Client: The target is a DUF7053 domain-containing protein from Nectriaceae.

Target sequence: MGRSQCYATVAIPIPNHVSPEAVIAFIQTYRPILRHNPSIVSFEKVVSRFDAIGNDSFFGPWDDTVCTFQVREVITLAPGLTKDMSWPMIFQCIPDGIRFRGDAAVGVVAWNRMVVRPRQQVMSPCSSEGSTPSDVAEEWELLFESTVEANRLLMPFITGNTENFLRQICEGLVDEIGGAAFHKAT

Starting minibinder: SFREERERLLARMKALFARLVREFQEDIARYGPESPEGKKLAAEAEIFQRFAADLFDELQEQLDQ

A model of the two together, with the target as the first chain:
Amino acid sequence: MGRSQCYATVAIPIPNHVSPEAVIAFIQTYRPILRHNPSIVSFEKVVSRFDAIGNDSFFGPWDDTVCTFQVREVITLAPGLTKDMSWPMIFQCIPDGIRFRGDAAVGVVAWNRMVVRPRQQVMSPCSSEGSTPSDVAEEWELLFESTVEANRLLMPFITGNTENFLRQICEGLVDEIGGAAFHKAT
Amino acid sequence: SFREERERLLARMKALFARLVREFQEDIARYGPESPEGKKLAAEAEIFQRFAADLFDELQEQLDQ
């Protein structure tokens, strides 16, 4: 079968008022990733199948963090043309975040990892001198990595907006955890 | 014009799915239809063809509205 893979990655800074441990704990509840996915209209926790992860080295050994959701997605193909689909998404915790796999229709599979990590040092802008003592740069980032595998003929339809999609999810997650604290103060 | 755009999209999708069916058939022939690989591919092709048929019926119904 003529299958191909496409890899995408997004990293966004975590605001300094939000601890990296809080972000890890937040994403390890799983549901925020689903809520911020713009194509998912509903989801429901279902019984996890041991054989679903036992044949895939992407996952670690079965543990009590394994969780499966049946997700419902409505895809708009054009104005007035939509397709309603449902497929399982399997989550597992890792020390710095989560990993999860979606088994979508027609043999599309997506392996995903979302983690909190220290930001790499950023080269300072070379043209600016005499900068004021600046605000603290963000020290942590949320990284989202995705590998999609599908038939090579389907791949262009699947991957056309992948990076924008990952970024939208990450930005939504960070806004939710940071924004909740801000809104309560006012 | 929206109808024309949607009809053109539907025609392109049908052509793509027909190419996928031919790809399944070619791979089945390459492995041999009685081989374990050929039988697995034939089962996958049947599932795909049922998905495609349901999809295009649903989209045609939406287009006719």

Consultant: All structures and outcomes here are computed predictions, not measurements, and real binding may differ.

Client: What does F51L do in the binder's second helix?

Consultant: It is predicted to weaken binding. The binder's Phe51 rests against the target's Ala105 and Val106, whereas the leucine design cannot be placed reliably. A broad aromatic ring probably covers these small hydrophobic side chains better. The start remains the reference, the design on which edits are made.

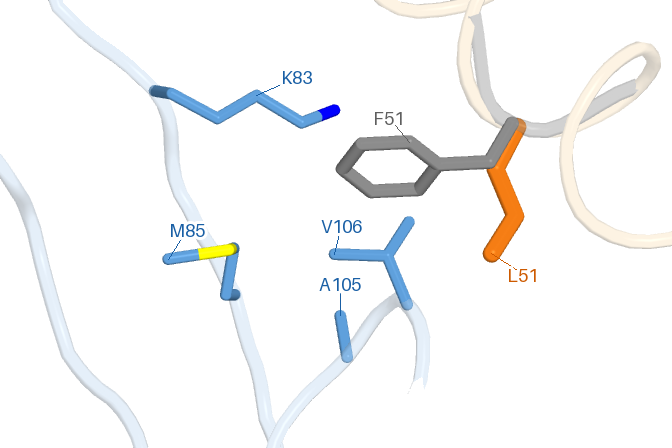
F51L overlaid on the earlier pose, with the old side chain gray, the new one orange, and target Lys83, Met85, Ala105 and Val106 blue. The close-ups each come from a single predicted structure, whose polar contacts are dashed; a bond that most other predictions lack is treated as absent in the text.

Client: And R6A, in the first helix?

Consultant: Computed binding is about unchanged, so the reference stays. Binder Arg6 lies against target Gly80 and Leu81. Alanine keeps only Leu81, which binder Leu63 now also reaches. The positive charge seems dispensable.

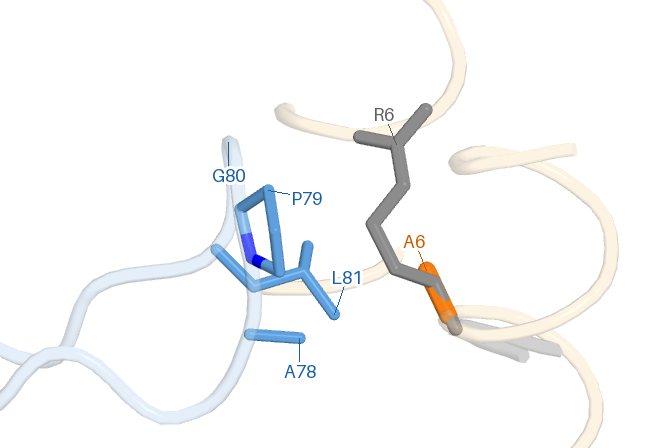
R6A beside target Ala78, Pro79, Gly80 and Leu81.

Client: What about L20Y, further along that helix?

Consultant: It ties by the score and is not kept. Binder Leu20 meets target Asn151, Leu153 and Leu154. Tyrosine retains only Leu154, and binder Leu16 loses target Phe157. The ring appears to be tolerated without adding anything.

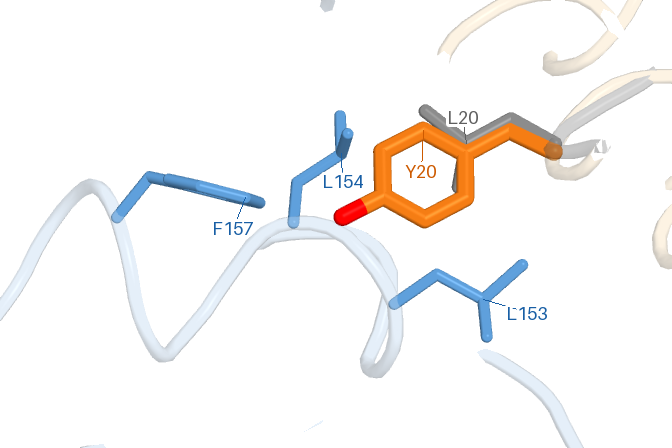
L20Y with target Leu153, Leu154 and Phe157, the old binder overlaid on the new pose.

Client: How does Y31R fare?

Consultant: Predicted binding holds level, and the reference stands. Binder Tyr31, late in the first helix, has no consistent partner, and arginine only grazes target Met1. Binder Arg6 gains a hydrogen bond to the backbone of target Gly80, with no evident benefit.

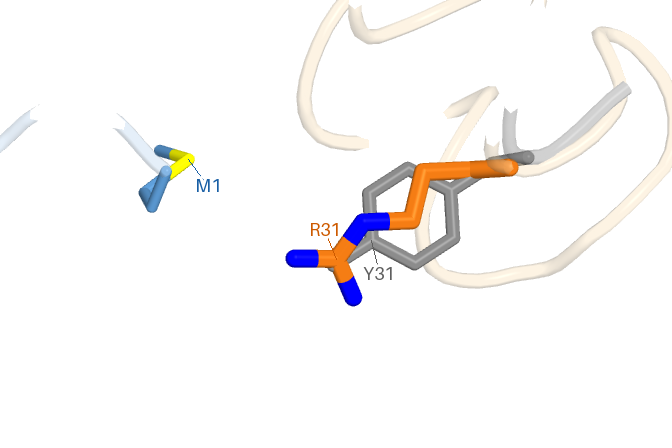
Y31R near target Met1.

Client: What happens with E44L, in the second helix?

Consultant: It brings a large predicted loss and is dropped. Binder Glu44 has no lasting contact with the target, yet with leucine no dependable bound arrangement emerges. The contacts do not explain why.

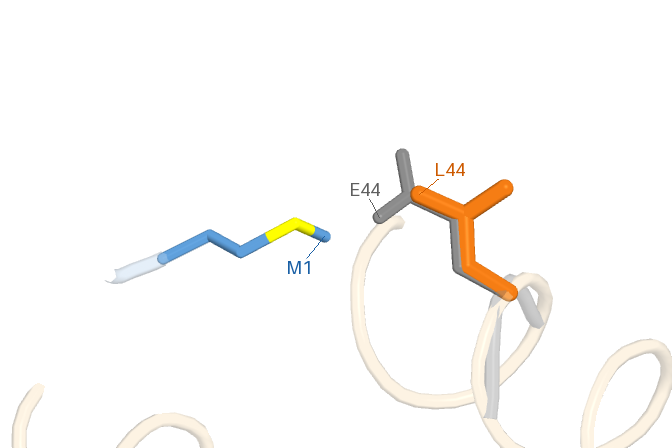
E44L overlaid on the earlier pose, with target Met1.

Client: And L20K together with L41Y?

Consultant: The pair is predicted to destabilize the complex greatly and is discarded. In the reference, binder Leu20 sits against target Asn151, Leu153 and Leu154, while binder Leu41, in the second helix, brushes target Met1. The edited design's placement is uncertain. Burying lysine's charge among leucines could be costly, but the bulky tyrosine may also be responsible.

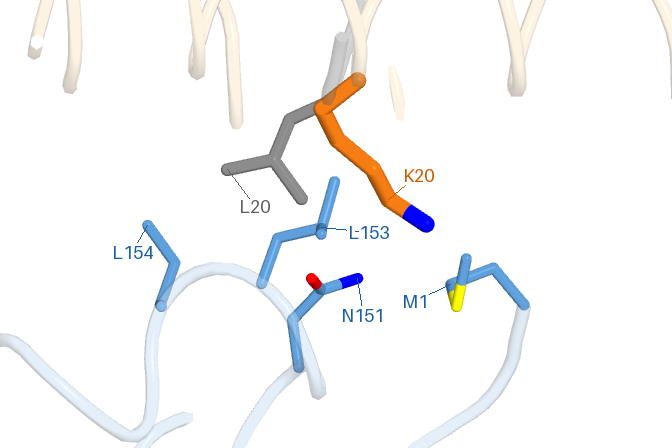
L20K with target Met1, Asn151, Leu153 and Leu154.

Client: What does L9A do in the first helix?

Consultant: Computed binding goes up sharply, making this the new reference. Binder Leu9 presses on target Leu77 and Ala78, whereas alanine hardly reaches Ala78, and the binder shifts. Its Leu20 gains target Phe157, and its Phe24 gains target Asn151 and Leu153. Meanwhile its Leu16 and Arg19 leave target Leu153, and its Leu20 leaves target Asn151. Removing bulk may let the helices settle into a better overall fit.

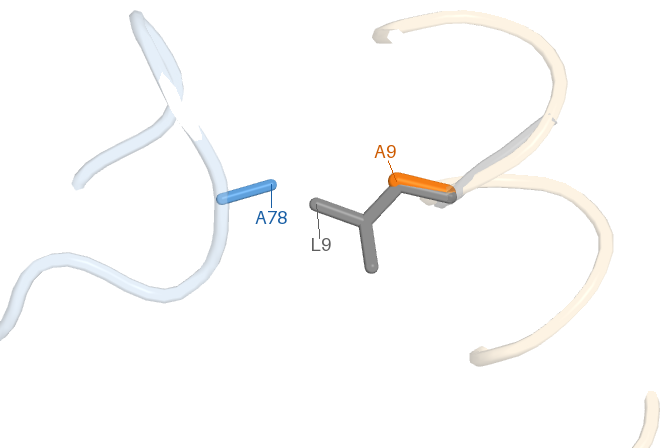
L9A with target Ala78, the old binder overlaid on the new pose.

Client: How about F24V with A52M, one in each helix?

Consultant: Together they are predicted to strengthen binding, and both enter the reference. Binder Phe24 contacts target Asn151, Leu153 and Leu154; valine meets Arg152 and Leu153. Binder Ala52 has no stable partner, but methionine reaches target Leu154 and Phe157.

The binder's Met13 and Phe17 also gain target Phe157, and Phe17 adds target Leu153. Binder Leu20 loses target Phe157, binder Glu23 loses target Leu153, and binder Arg30 no longer sits near the like-charged target Arg152. Better hydrophobic filling and less repulsion are plausible reasons, though neither edit can be credited alone.

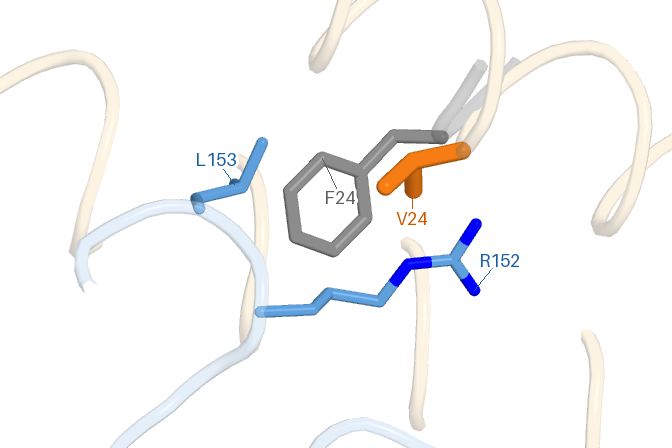
F24V with target Arg152 and Leu153, the old binder overlaid on the new pose.

Client: What comes of F17L, in the first helix?

Consultant: It is inferior by the score, so phenylalanine stays. Binder Phe17 spans target Leu153 and Phe157, while leucine holds only Leu153. Binder Leu41 also loses target Met1. The missing contact between aromatic rings is a likely cause.

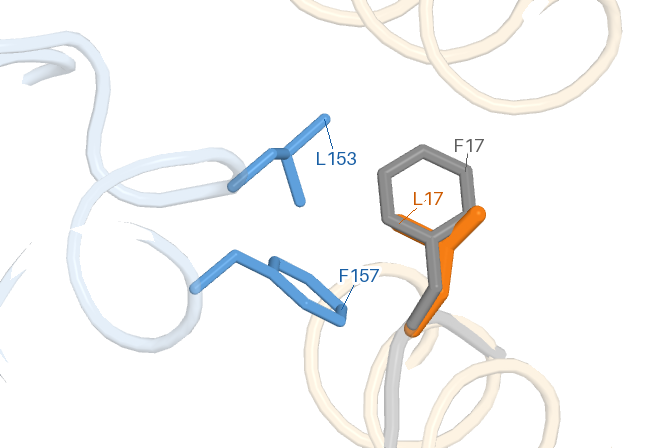
F17L beside target Leu153 and Phe157.

Client: And R6Q?

Consultant: There is no appreciable predicted change, and arginine stays. Binder Arg6 now lies along target Pro79, Gly80 and Leu81. Glutamine keeps Leu81 and hydrogen-bonds to the Pro79 backbone, while binder Leu63 loses target Leu81. The new bond may simply offset the lost packing.

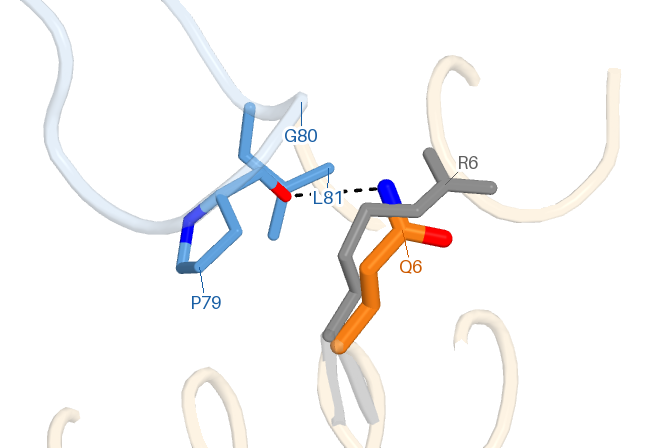
R6Q beside target Pro79, Gly80 and Leu81.

Client: What does F48V do in the second helix?

Consultant: It is predicted to stabilize the complex and is carried forward. Binder Phe48 touches target Val106, Asn151, Leu153 and Leu154, and valine keeps all but Val106. Binder Phe51 gains target Met85, while binder Leu41 loses target Met1. A compact hydrophobic side chain seems sufficient here, and may give the neighboring ring room to settle.

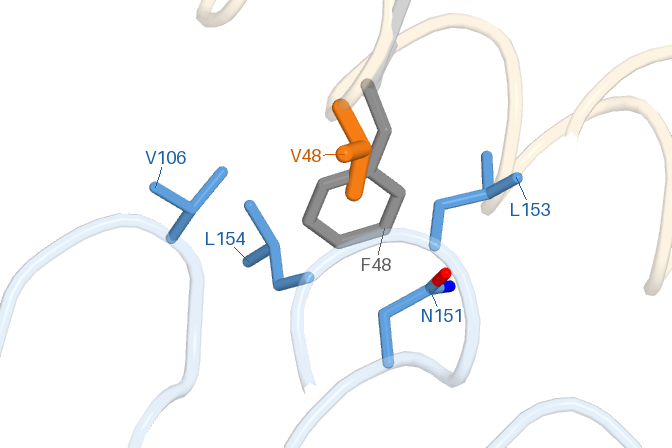
F48V with target Val106, Asn151, Leu153 and Leu154.

Client: How does E58S fare, later in that helix?

Consultant: Computed binding stays about level, and the reference is retained. Binder Glu58 forms a salt bridge with target Lys83, whereas serine has no regular partner. The bridge apparently contributes little, as often happens when water competes for surface charges.

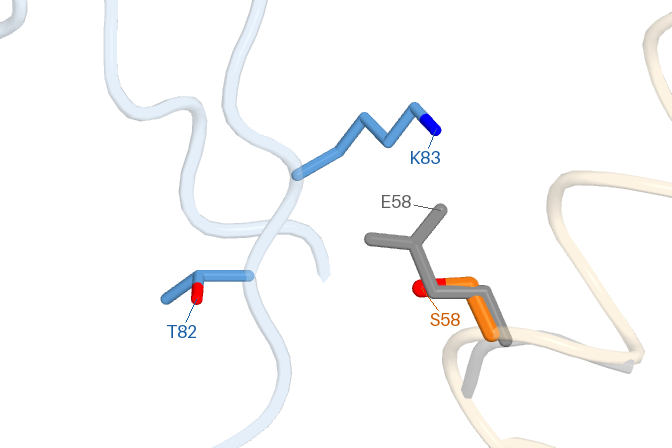
E58S near target Thr82 and Lys83.

Client: What about R6T combined with L55T?

Consultant: The design is comparable by the score, and neither edit is kept. In place of arginine, binder Thr6 keeps target Leu81, loses Gly80 and hydrogen-bonds to the Pro79 backbone. In the second helix, binder Leu55 contacts target Leu77 and Lys83; threonine gives up Leu77 but adds a hydrogen bond to Lys83. Binder Phe51 trades target Met85 for Lys83, and binder Leu63 loses target Leu81. Polar bonds may be compensating for reduced hydrophobic contact.

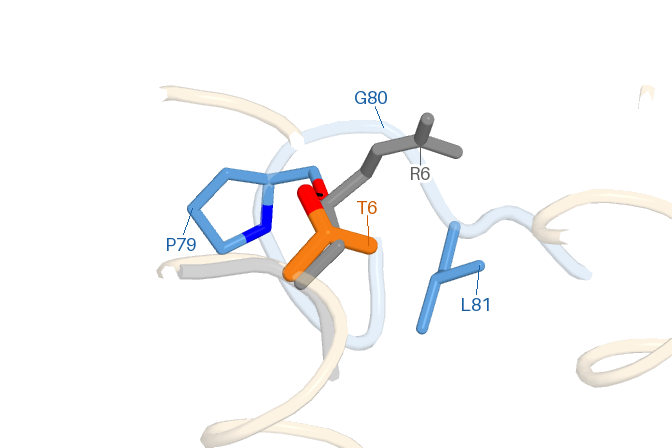
R6T beside target Pro79, Gly80 and Leu81.

Client: And L41P?

Consultant: Computed binding goes down steeply, so leucine stays. Binder Leu41 only skims target Met1, Gly2 and Arg152, and proline makes no sustained contact. The binder's Arg6, Met13 and Phe17 lose target Gly80, Phe157 and Leu153, respectively. Its Leu20 gains target Asn151 and Leu154, and its Glu23 forms a salt bridge with target Arg152. Proline cannot donate a backbone hydrogen bond, so it probably distorts the second helix and disturbs distant contacts.

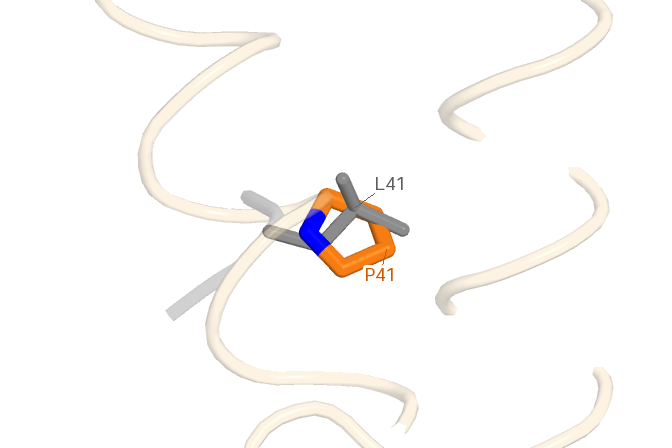
L41P, with the old binder overlaid on the new pose and no target residue near enough to draw.

Client: What does F2Q do, at the start of the first helix?

Consultant: It is predicted to be roughly neutral and is not adopted. Binder Phe2 leans on target Pro79, a contact glutamine lacks, and binder Phe51 loses target Met85. Neither contact seems essential.

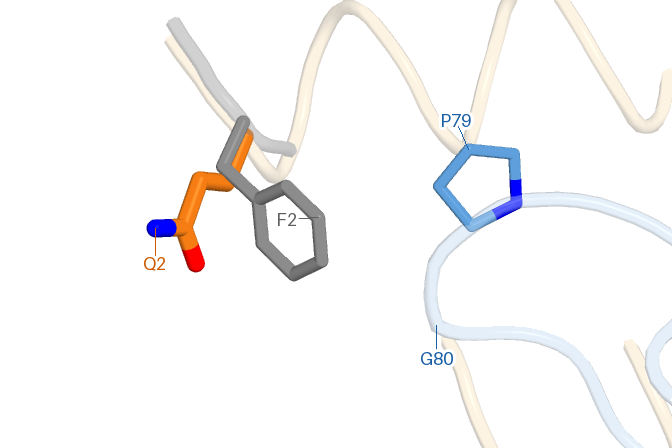
F2Q near target Pro79 and Gly80.

Client: Which design comes out best overall?

Consultant: The one carrying L9A, F24V, A52M and F48V, a large predicted gain over the start with a confidently modelled interface.

Its sequence: SFREERERALARMKALFARLVREVQEDIARYGPESPEGKKLAAEAEIVQRFMADLFDELQEQLDQ

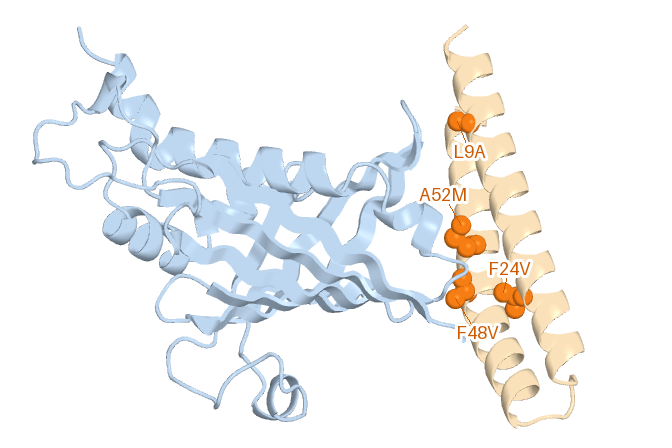
The whole final complex, with the target pale blue, the binder pale orange, and the side chains changed by L9A, F24V, F48V and A52M as orange spheres.

Client: So what does this target want from a binder?

Consultant: The predictions favor well-fitted hydrophobic coverage of the target's Leu153, Leu154 and Phe157, supplied by binder Met13, Leu16, Phe17, Leu20, Val24, Val48 and Met52. They prefer phenylalanine to leucine at binder position 17, and also at 51, which faces target Ala105 and Val106. Smaller side chains are favored elsewhere on the binder: alanine at 9, valine at 48, and valine at 24 when paired with methionine at 52.

Binder Leu55, Leu59 and Leu63 cover the target's Leu77 and Leu81 region, while binder positions 2, 6 and 58 tolerate the replacements tried. The predictions argue against proline at binder position 41, leucine at 44, and lysine at 20 combined with tyrosine at 41. Even a position with little direct contact can be costly to edit.